Reshaping a minibinder against bacterial thioredoxin

The target is a bacterial thioredoxin: MNEITDNTYKDELAVIQPVILDFWAPWCQPCHAIAPVVEAIAAKYQDRIKICKVNADDNPLLTVKYDVRGLPTLILIKNSRAIDRRVGLVSQTHIESMIDHHSPTAALDEVTHAI

The starting design is an 82-residue minibinder: QNEDDFTPEEYEFGRAMSRSMRRAREQGLPGPELLFQAMVEILTPLAAGDPAGMRAKIAEARAKLSPAYDPDLDEAEEFADR

Folding the sequences together gives this model.
């Protein structure tokens, strides 16, 4: 998964697919617990979303830009705008529901490529 | 808004925040999550040009955090003095 920084985020977010920003810090134990869930989602949604990690300790400008007040925070970016978020230790099902709610439909994603 | 660059003052505070979080990590200071939250809360009045608001958030942070963080809060207070 990509790590992005205060210096690289503009280029990393300039993509057509939705982006999830995973805000974390070394001192955040729930952040370490959610990491395997985020990896499973990255594998399942491989070409449909881009997942980027943000170390909140080292990237305070991104943390402030997205109003991150607690960790972990997952922010869904679409068309360069934050459109949804989940804060704290959330299940894979809840994260997938966030992604699917803002997609046309999960069942139609393969058909969308044909058009 | 979300696509705009930070002001010079916001950028300087962000770098101070990173230094404070690094110090907390390197020295094993207690409650780094509270320092993180405090620094985020100070940025709102800083961005608004509200030194009294900044001092209020700093005072709240002093009451919650270990005294070991007083140097970090002293640095944050310098931003309010500008």
């Amino acid at each position: 998964m990509n790590e992005i920084t205060d210096n690289t985020y503009k280029d990393e977010l300039a993509v057509i697919q939705p982006v999830i920003l995973d805000f974390w810090a070394p001192w955040c134990q729930p952040c370490h617990a959610i990491a395997p869930v985020v990896e499973a989602i990255a594998a399942k949604y491989q070409d449909r979303i881009k997942i980027c990690k943000v170390n909140a300790d080292d990237n305070p400008l991104l943390t402030v830009k997205y109003d991150v007040r607690g960790l972990p925070t997952l922010i869904l970016i679409k068309n360069s705008r934050a459109i949804d978020r989940r804060v704290g230790l959330v299940s894979q099902t809840h994260i997938e529901s966030m992604i699917d709610h803002h997609s046309p439909t999960a069942a139609l994603d393969e058909v969308t490529h044909a058009i | 808004q979300n696509e705009d660059d930070f002001t010079p003052e916001e950028y300087e505070f962000g770098r101070a925040m990173s230094r404070s979080m690094r110090r907390a990590r390197e020295q094993g200071l207690p409650g780094p999550e509270l320092l993180f939250q405090a620094m985020v809360e100070i940025l709102t009045p800083l961005a608004a040009g509200d030194p009294a608001g900044m001092r209020a958030k700093i005072a709240e942070a002093r009451a919650k955090l270990s005294p070991a963080y007083d140097p970090d809060l002293d640095e944050a207070e310098e931003f309010a003095d500008r």

The site on the target includes a helical stretch from Pro60 to Lys65, with Tyr9 and Lys10 alongside, and loops carrying Trp27, Asp57, Asp58 and Leu71. The binder meets it with its opening loop and first two helices. All structures and outcomes here come from computer prediction, and real binding may differ. Each round is compared with the template, the best design so far, and every change is made in the binder.

1. Q: What do E3D in the opening loop and E10L in helix 1 do? A: They leave predicted binding about the same, and neither is kept. Position 3 has no lasting contact with the target as either acid. Position 10 only grazes target Leu61 before and after, so the extra hydrophobicity seems to find little use.

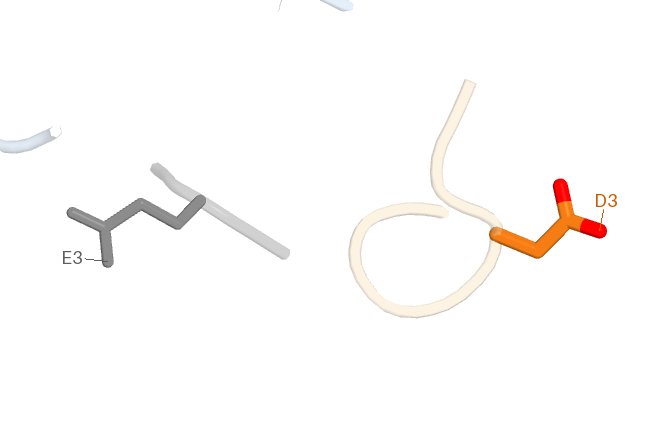
E3D, with the old binder overlaid on the new pose, has no target residue near enough to draw; close-ups show old side chains in gray, new ones in orange and target residues in blue. Here and below, any dashes link polar atoms that lie close in one sampled model; only those that persist from model to model count as bonds in the text.

2. Q: How does the design fare with F6L in the opening loop and F36H in helix 2? A: The pair is a predicted loss and is dropped. In the template, binder Phe6 rests against target Leu61, Val64 and Lys65, and binder Phe36 against target Trp27, Ala56, Thr63 and Leu71. The variant cannot be placed reliably, so its contacts are unknown. A smaller leucine or a more polar histidine could each weaken hydrophobic packing.

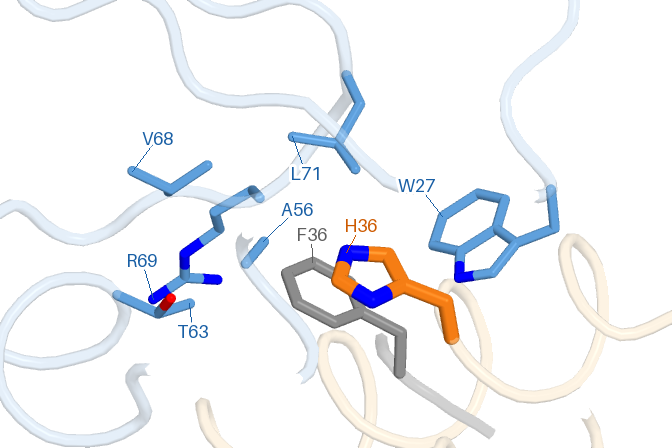
F36H is shown with target Trp27, Ala56, Thr63, Val68, Arg69 and Leu71.

3. Q: What follows from Q1N at the N-terminus and E33K in helix 2? A: The modelled interaction gets stronger, and both changes enter the template. Position 1 stays clear of the target, and position 33 lies against target Trp27 with either charge. Elsewhere, binder Phe6, Val40 and Leu43 pick up target Tyr9, Val64 and Leu61 respectively, while binder Ser18 leaves target Pro60. That resettling may matter, but neither change can be singled out.

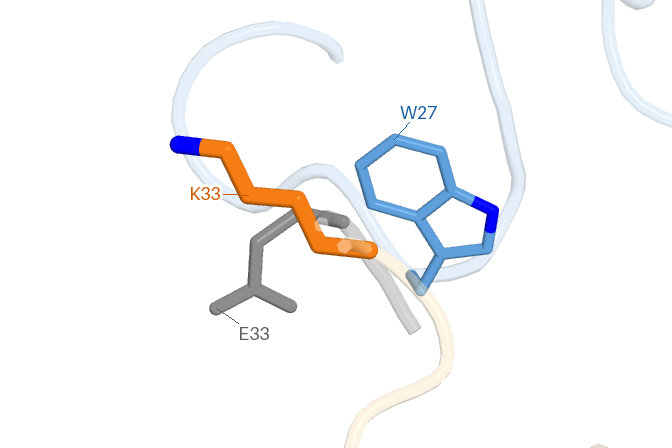
E33K is shown beside target Trp27.

4. Q: And P32I, in helix 2? A: It is expected to help and is carried forward. Both side chains touch target Trp27. Isoleucine may cover the indole ring more fully than proline's compact ring does, though no new contact confirms this.

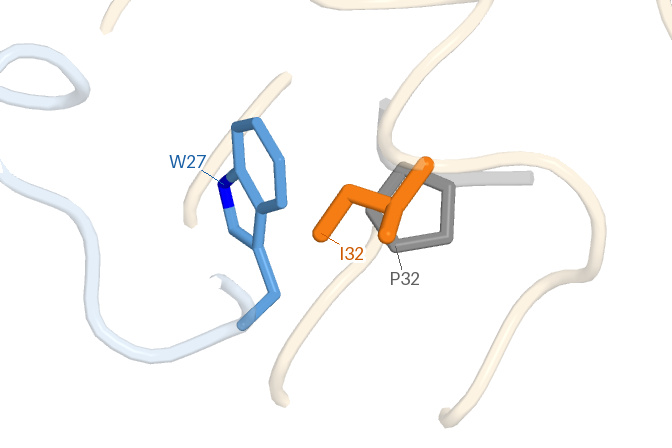
P32I is shown beside target Trp27.

5. Q: What happens with R22M in helix 1? A: The design is predicted to bind worse, so Arg22 stays. The arginine just reaches target Asp58, whereas methionine makes no lasting contact. A positive charge may attract that acid even without close pairing.

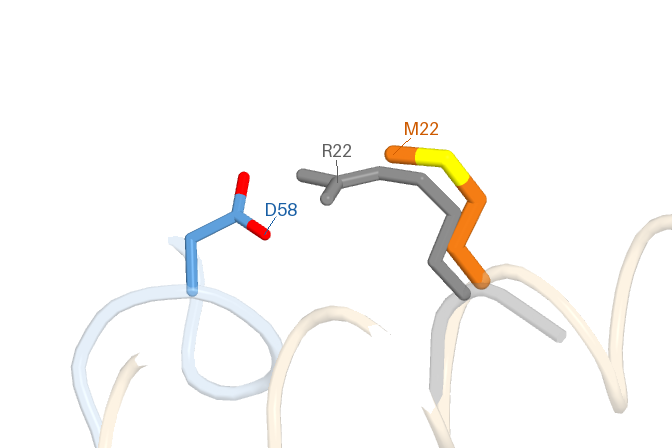
R22M is shown with target Asp58.

6. Q: What if R22M comes with D5E in the opening loop? A: The result is a large predicted loss, and the template stands. Binder Asp5 hydrogen-bonds to target Tyr9 and forms salt bridges with target Lys10 and Lys65. Here Glu5 holds none of these, and Met22 again misses target Asp58. Weakening two separate charged attachments may compound the cost.

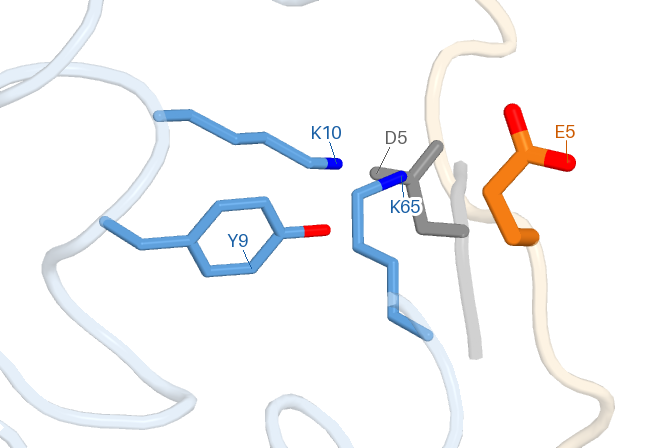
D5E is shown with target Tyr9, Lys10 and Lys65.

7. Q: What comes of K33E in helix 2 with D70A in helix 4? A: Predicted binding hardly moves, and neither is adopted. Glu33 leans on target Trp27 as Lys33 does, and position 70 stays off the interface. The charge at 33 thus seems unimportant, which cautions against crediting lysine for round 3.

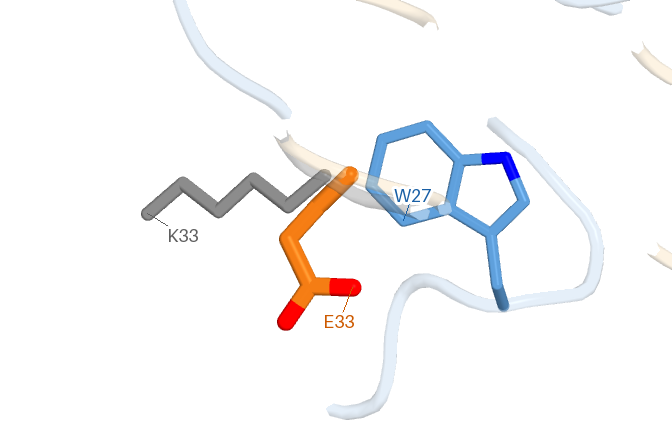
K33E is shown beside target Trp27.

8. Q: How do R25K in helix 1 and I32L in helix 2 turn out? A: The modelled interaction gets much weaker, and both are discarded. Binder Arg25 lies against target Pro26 and forms a salt bridge with target Asp57, while the shorter lysine loses the bridge and only skims the proline. Leu32 still meets target Trp27. The contacts point toward position 25, but the altered branching at 32 could also contribute.

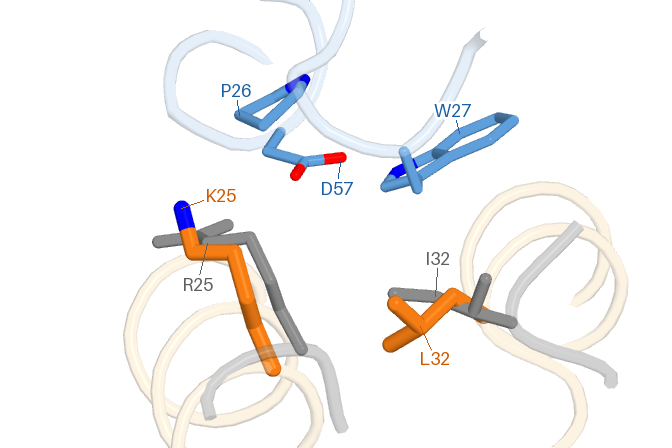
R25K and I32L are shown with target Pro26, Trp27 and Asp57.

9. Q: What does Y11E do in helix 1? A: It is expected to hurt, so the template keeps Tyr11. The tyrosine ring sits against target Leu61, which glutamate scarcely reaches. A charged carboxylate is probably a poor cover for this hydrophobic side chain.

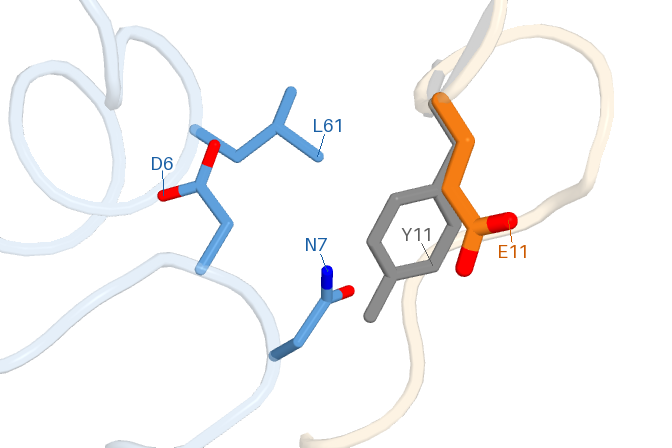
Y11E is shown with target Asp6, Asn7 and Leu61.

10. Q: What about G14N in helix 1 together with L43F in helix 2? A: The design is predicted to bind far worse, and the pair is dropped. Asn14 presses on target Pro60 and Leu61, which glycine only brushes. Phe43 keeps target Val64 but loses Leu43's contacts with target Pro60 and Leu61. Binder Ser18 also loses a hydrogen bond to the backbone of target Asp58, and binder Val40 leaves target Val64. Either larger residue may crowd a close fit.

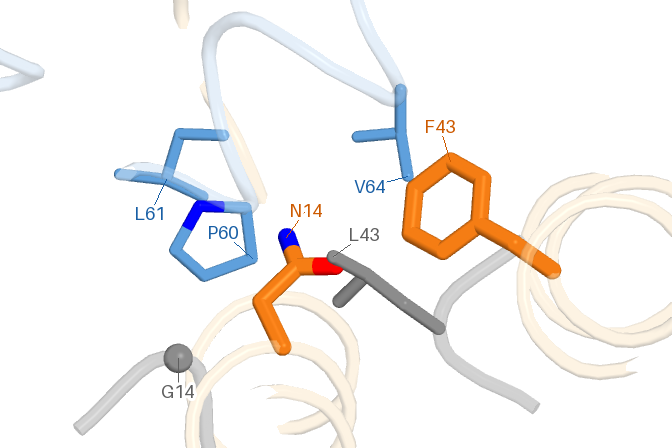
G14N and L43F are shown with target Pro60, Leu61 and Val64.

11. Q: How does R22D fare in helix 1? A: It is a predicted loss and is not kept. Where arginine offers an opposite charge, Asp22 puts a like charge near target Asp58, and the two probably repel. Binder Ser18 shifts its hydrogen bond from that target residue's backbone to its side chain, without rescuing the outcome.

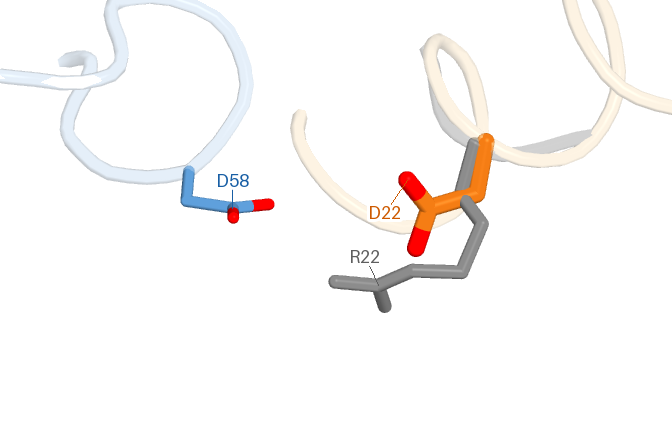
R22D is shown with target Asp58.

12. Q: What does D5E do on its own? A: The modelled interaction is about as strong as before, and Asp5 remains. The longer glutamate only grazes target Tyr9 and Lys10, giving up the aspartate's hydrogen bond and salt bridges. Those links appear dispensable here, so the large loss in round 6 seems to depend on the pairing with R22M.

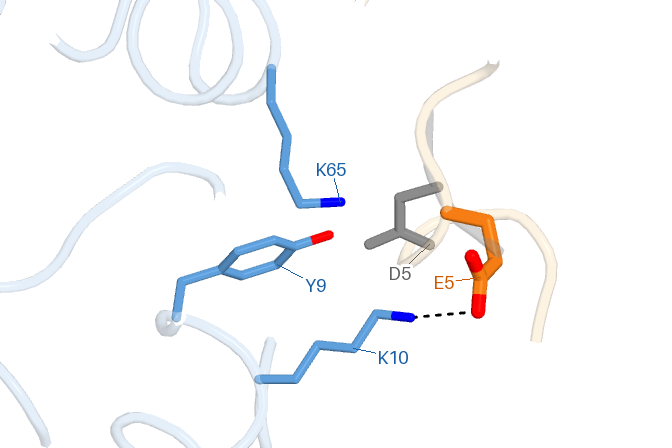
D5E is shown with target Tyr9, Lys10 and Lys65.

13. Q: And Y11M, in helix 1? A: No real difference is predicted, so the template is unchanged. Methionine lies against target Leu61 just as tyrosine does. Taken with Y11E, this suggests that the position needs nonpolar surface, which need not be aromatic.

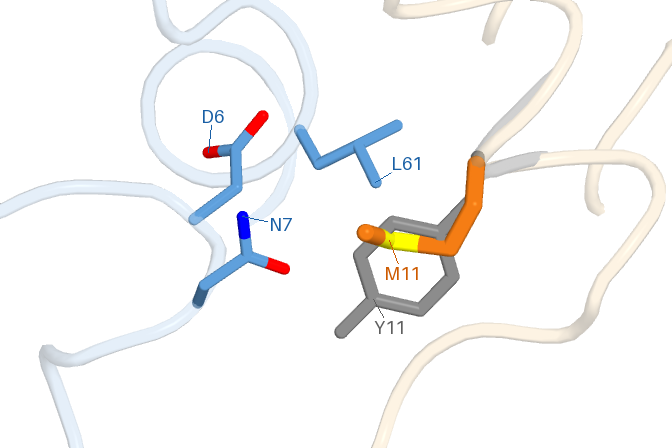
Y11M is shown with target Asp6, Asn7 and Leu61.

14. Q: What is the effect of R22K in helix 1? A: It is expected neither to help nor to hurt, and Arg22 stays. Lysine lacks even arginine's light touch on target Asp58, yet avoids the cost of methionine or aspartate. Positive charge acting at a distance would fit all three results.

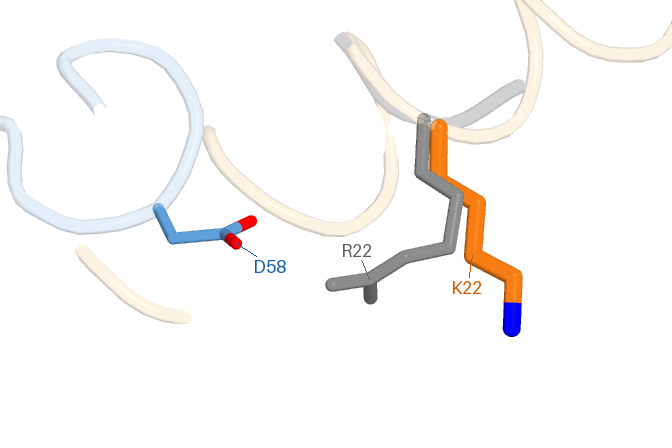
R22K is shown with target Asp58.

15. Q: What follows from M21N in helix 1 and I32F in helix 2? A: They bring a large predicted loss, and neither is retained. Binder Met21 touches target Trp27 and Asp57. Asn21 stays against that aspartate and hydrogen-bonds to its backbone, but leaves the tryptophan. Phe32 still touches target Trp27, while binder Phe36 loses target Leu71. Less nonpolar cover at 21 or extra bulk at 32 could be responsible.

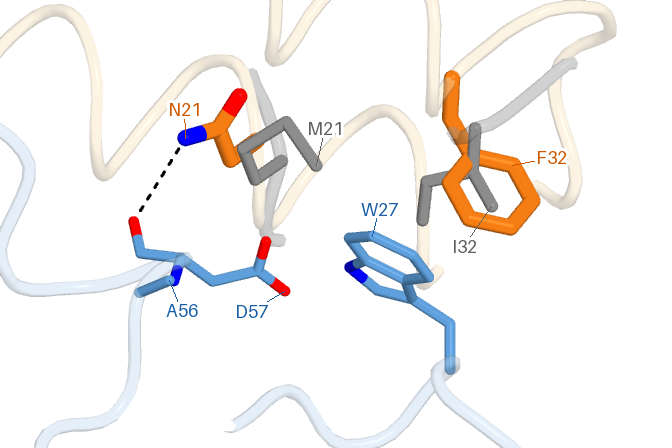
M21N and I32F are shown with target Trp27, Ala56 and Asp57.

16. Q: How does M17F turn out in helix 1? A: It gives a large predicted gain and joins the template. Both residues rest on target Pro60, but a flat aromatic ring may stack on proline better than a flexible methionine can. Binder Asp4 gains a backbone hydrogen bond to target Tyr9, and binder Phe6 reaches target Asp6. The design absorbs the loss of hydrogen bonds from binder Asp5 to target Tyr9 and from binder Ser18 to the backbone of target Asp58, and of binder Val40's contact with target Val64.

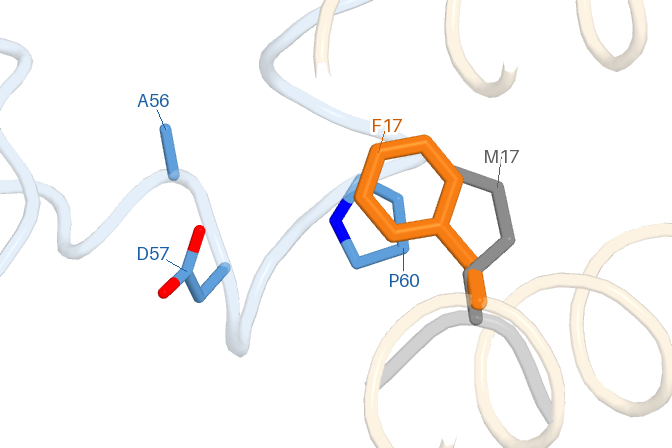
M17F is shown with target Ala56, Asp57 and Pro60.

17. Q: What does F36Y do in helix 2? A: The modelled interaction gets far weaker, so Phe36 stays. Tyrosine keeps the contacts with target Trp27, Ala56, Thr63 and Leu71 and adds a hydrogen bond to the backbone of target Val68, while binder Phe6 loses target Asp6. The contacts do not readily explain so large a drop. Perhaps burying the hydroxyl costs more than its bond repays.

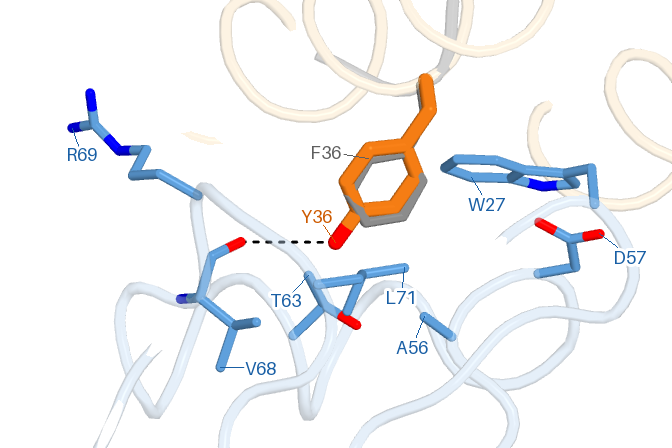
F36Y is shown with target Trp27, Ala56, Asp57, Thr63, Val68, Arg69 and Leu71.

The best design overall comes from round 16 and carries Q1N, M17F, P32I and E33K. It is predicted to bind far better than the start, with a confidently modelled interface. Its sequence is: NNEDDFTPEEYEFGRAFSRSMRRAREQGLPGIKLLFQAMVEILTPLAAGDPAGMRAKIAEARAKLSPAYDPDLDEAEEFADR

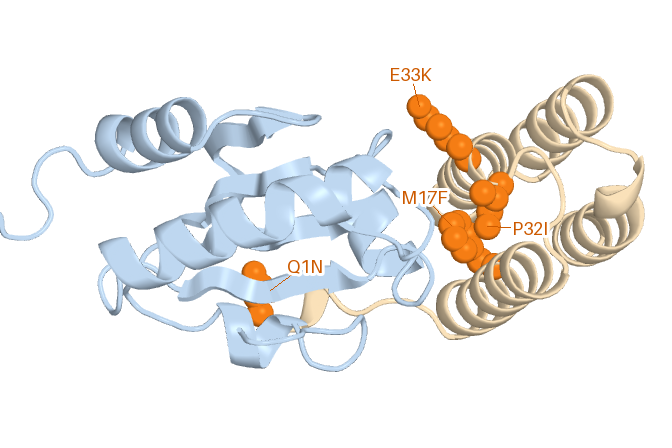
The final complex shows the target in pale blue, the binder in pale orange and the side chains that differ from the start as orange spheres.

For this target, the predictions favor close-fitting nonpolar side chains. The clearest cases are binder Phe17 on target Pro60, binder Ile32 on target Trp27, binder Phe36 among target Trp27, Ala56, Thr63 and Leu71, and tyrosine or methionine at binder position 11 on target Leu61. Near target Asp58, they favor arginine or lysine at binder position 22, and Arg22 forms a salt bridge there in the final model. Binder Phe6, Gly14, Met21, Arg25 and Leu43 also look worth keeping, though each is changed only as part of a pair.

The predictions disfavor an acid at binder position 11 or 22, methionine at 22 and a ring hydroxyl at 36. They also advise caution with added bulk around 14 and 43, and against trading a snug nonpolar fit for one more hydrogen bond.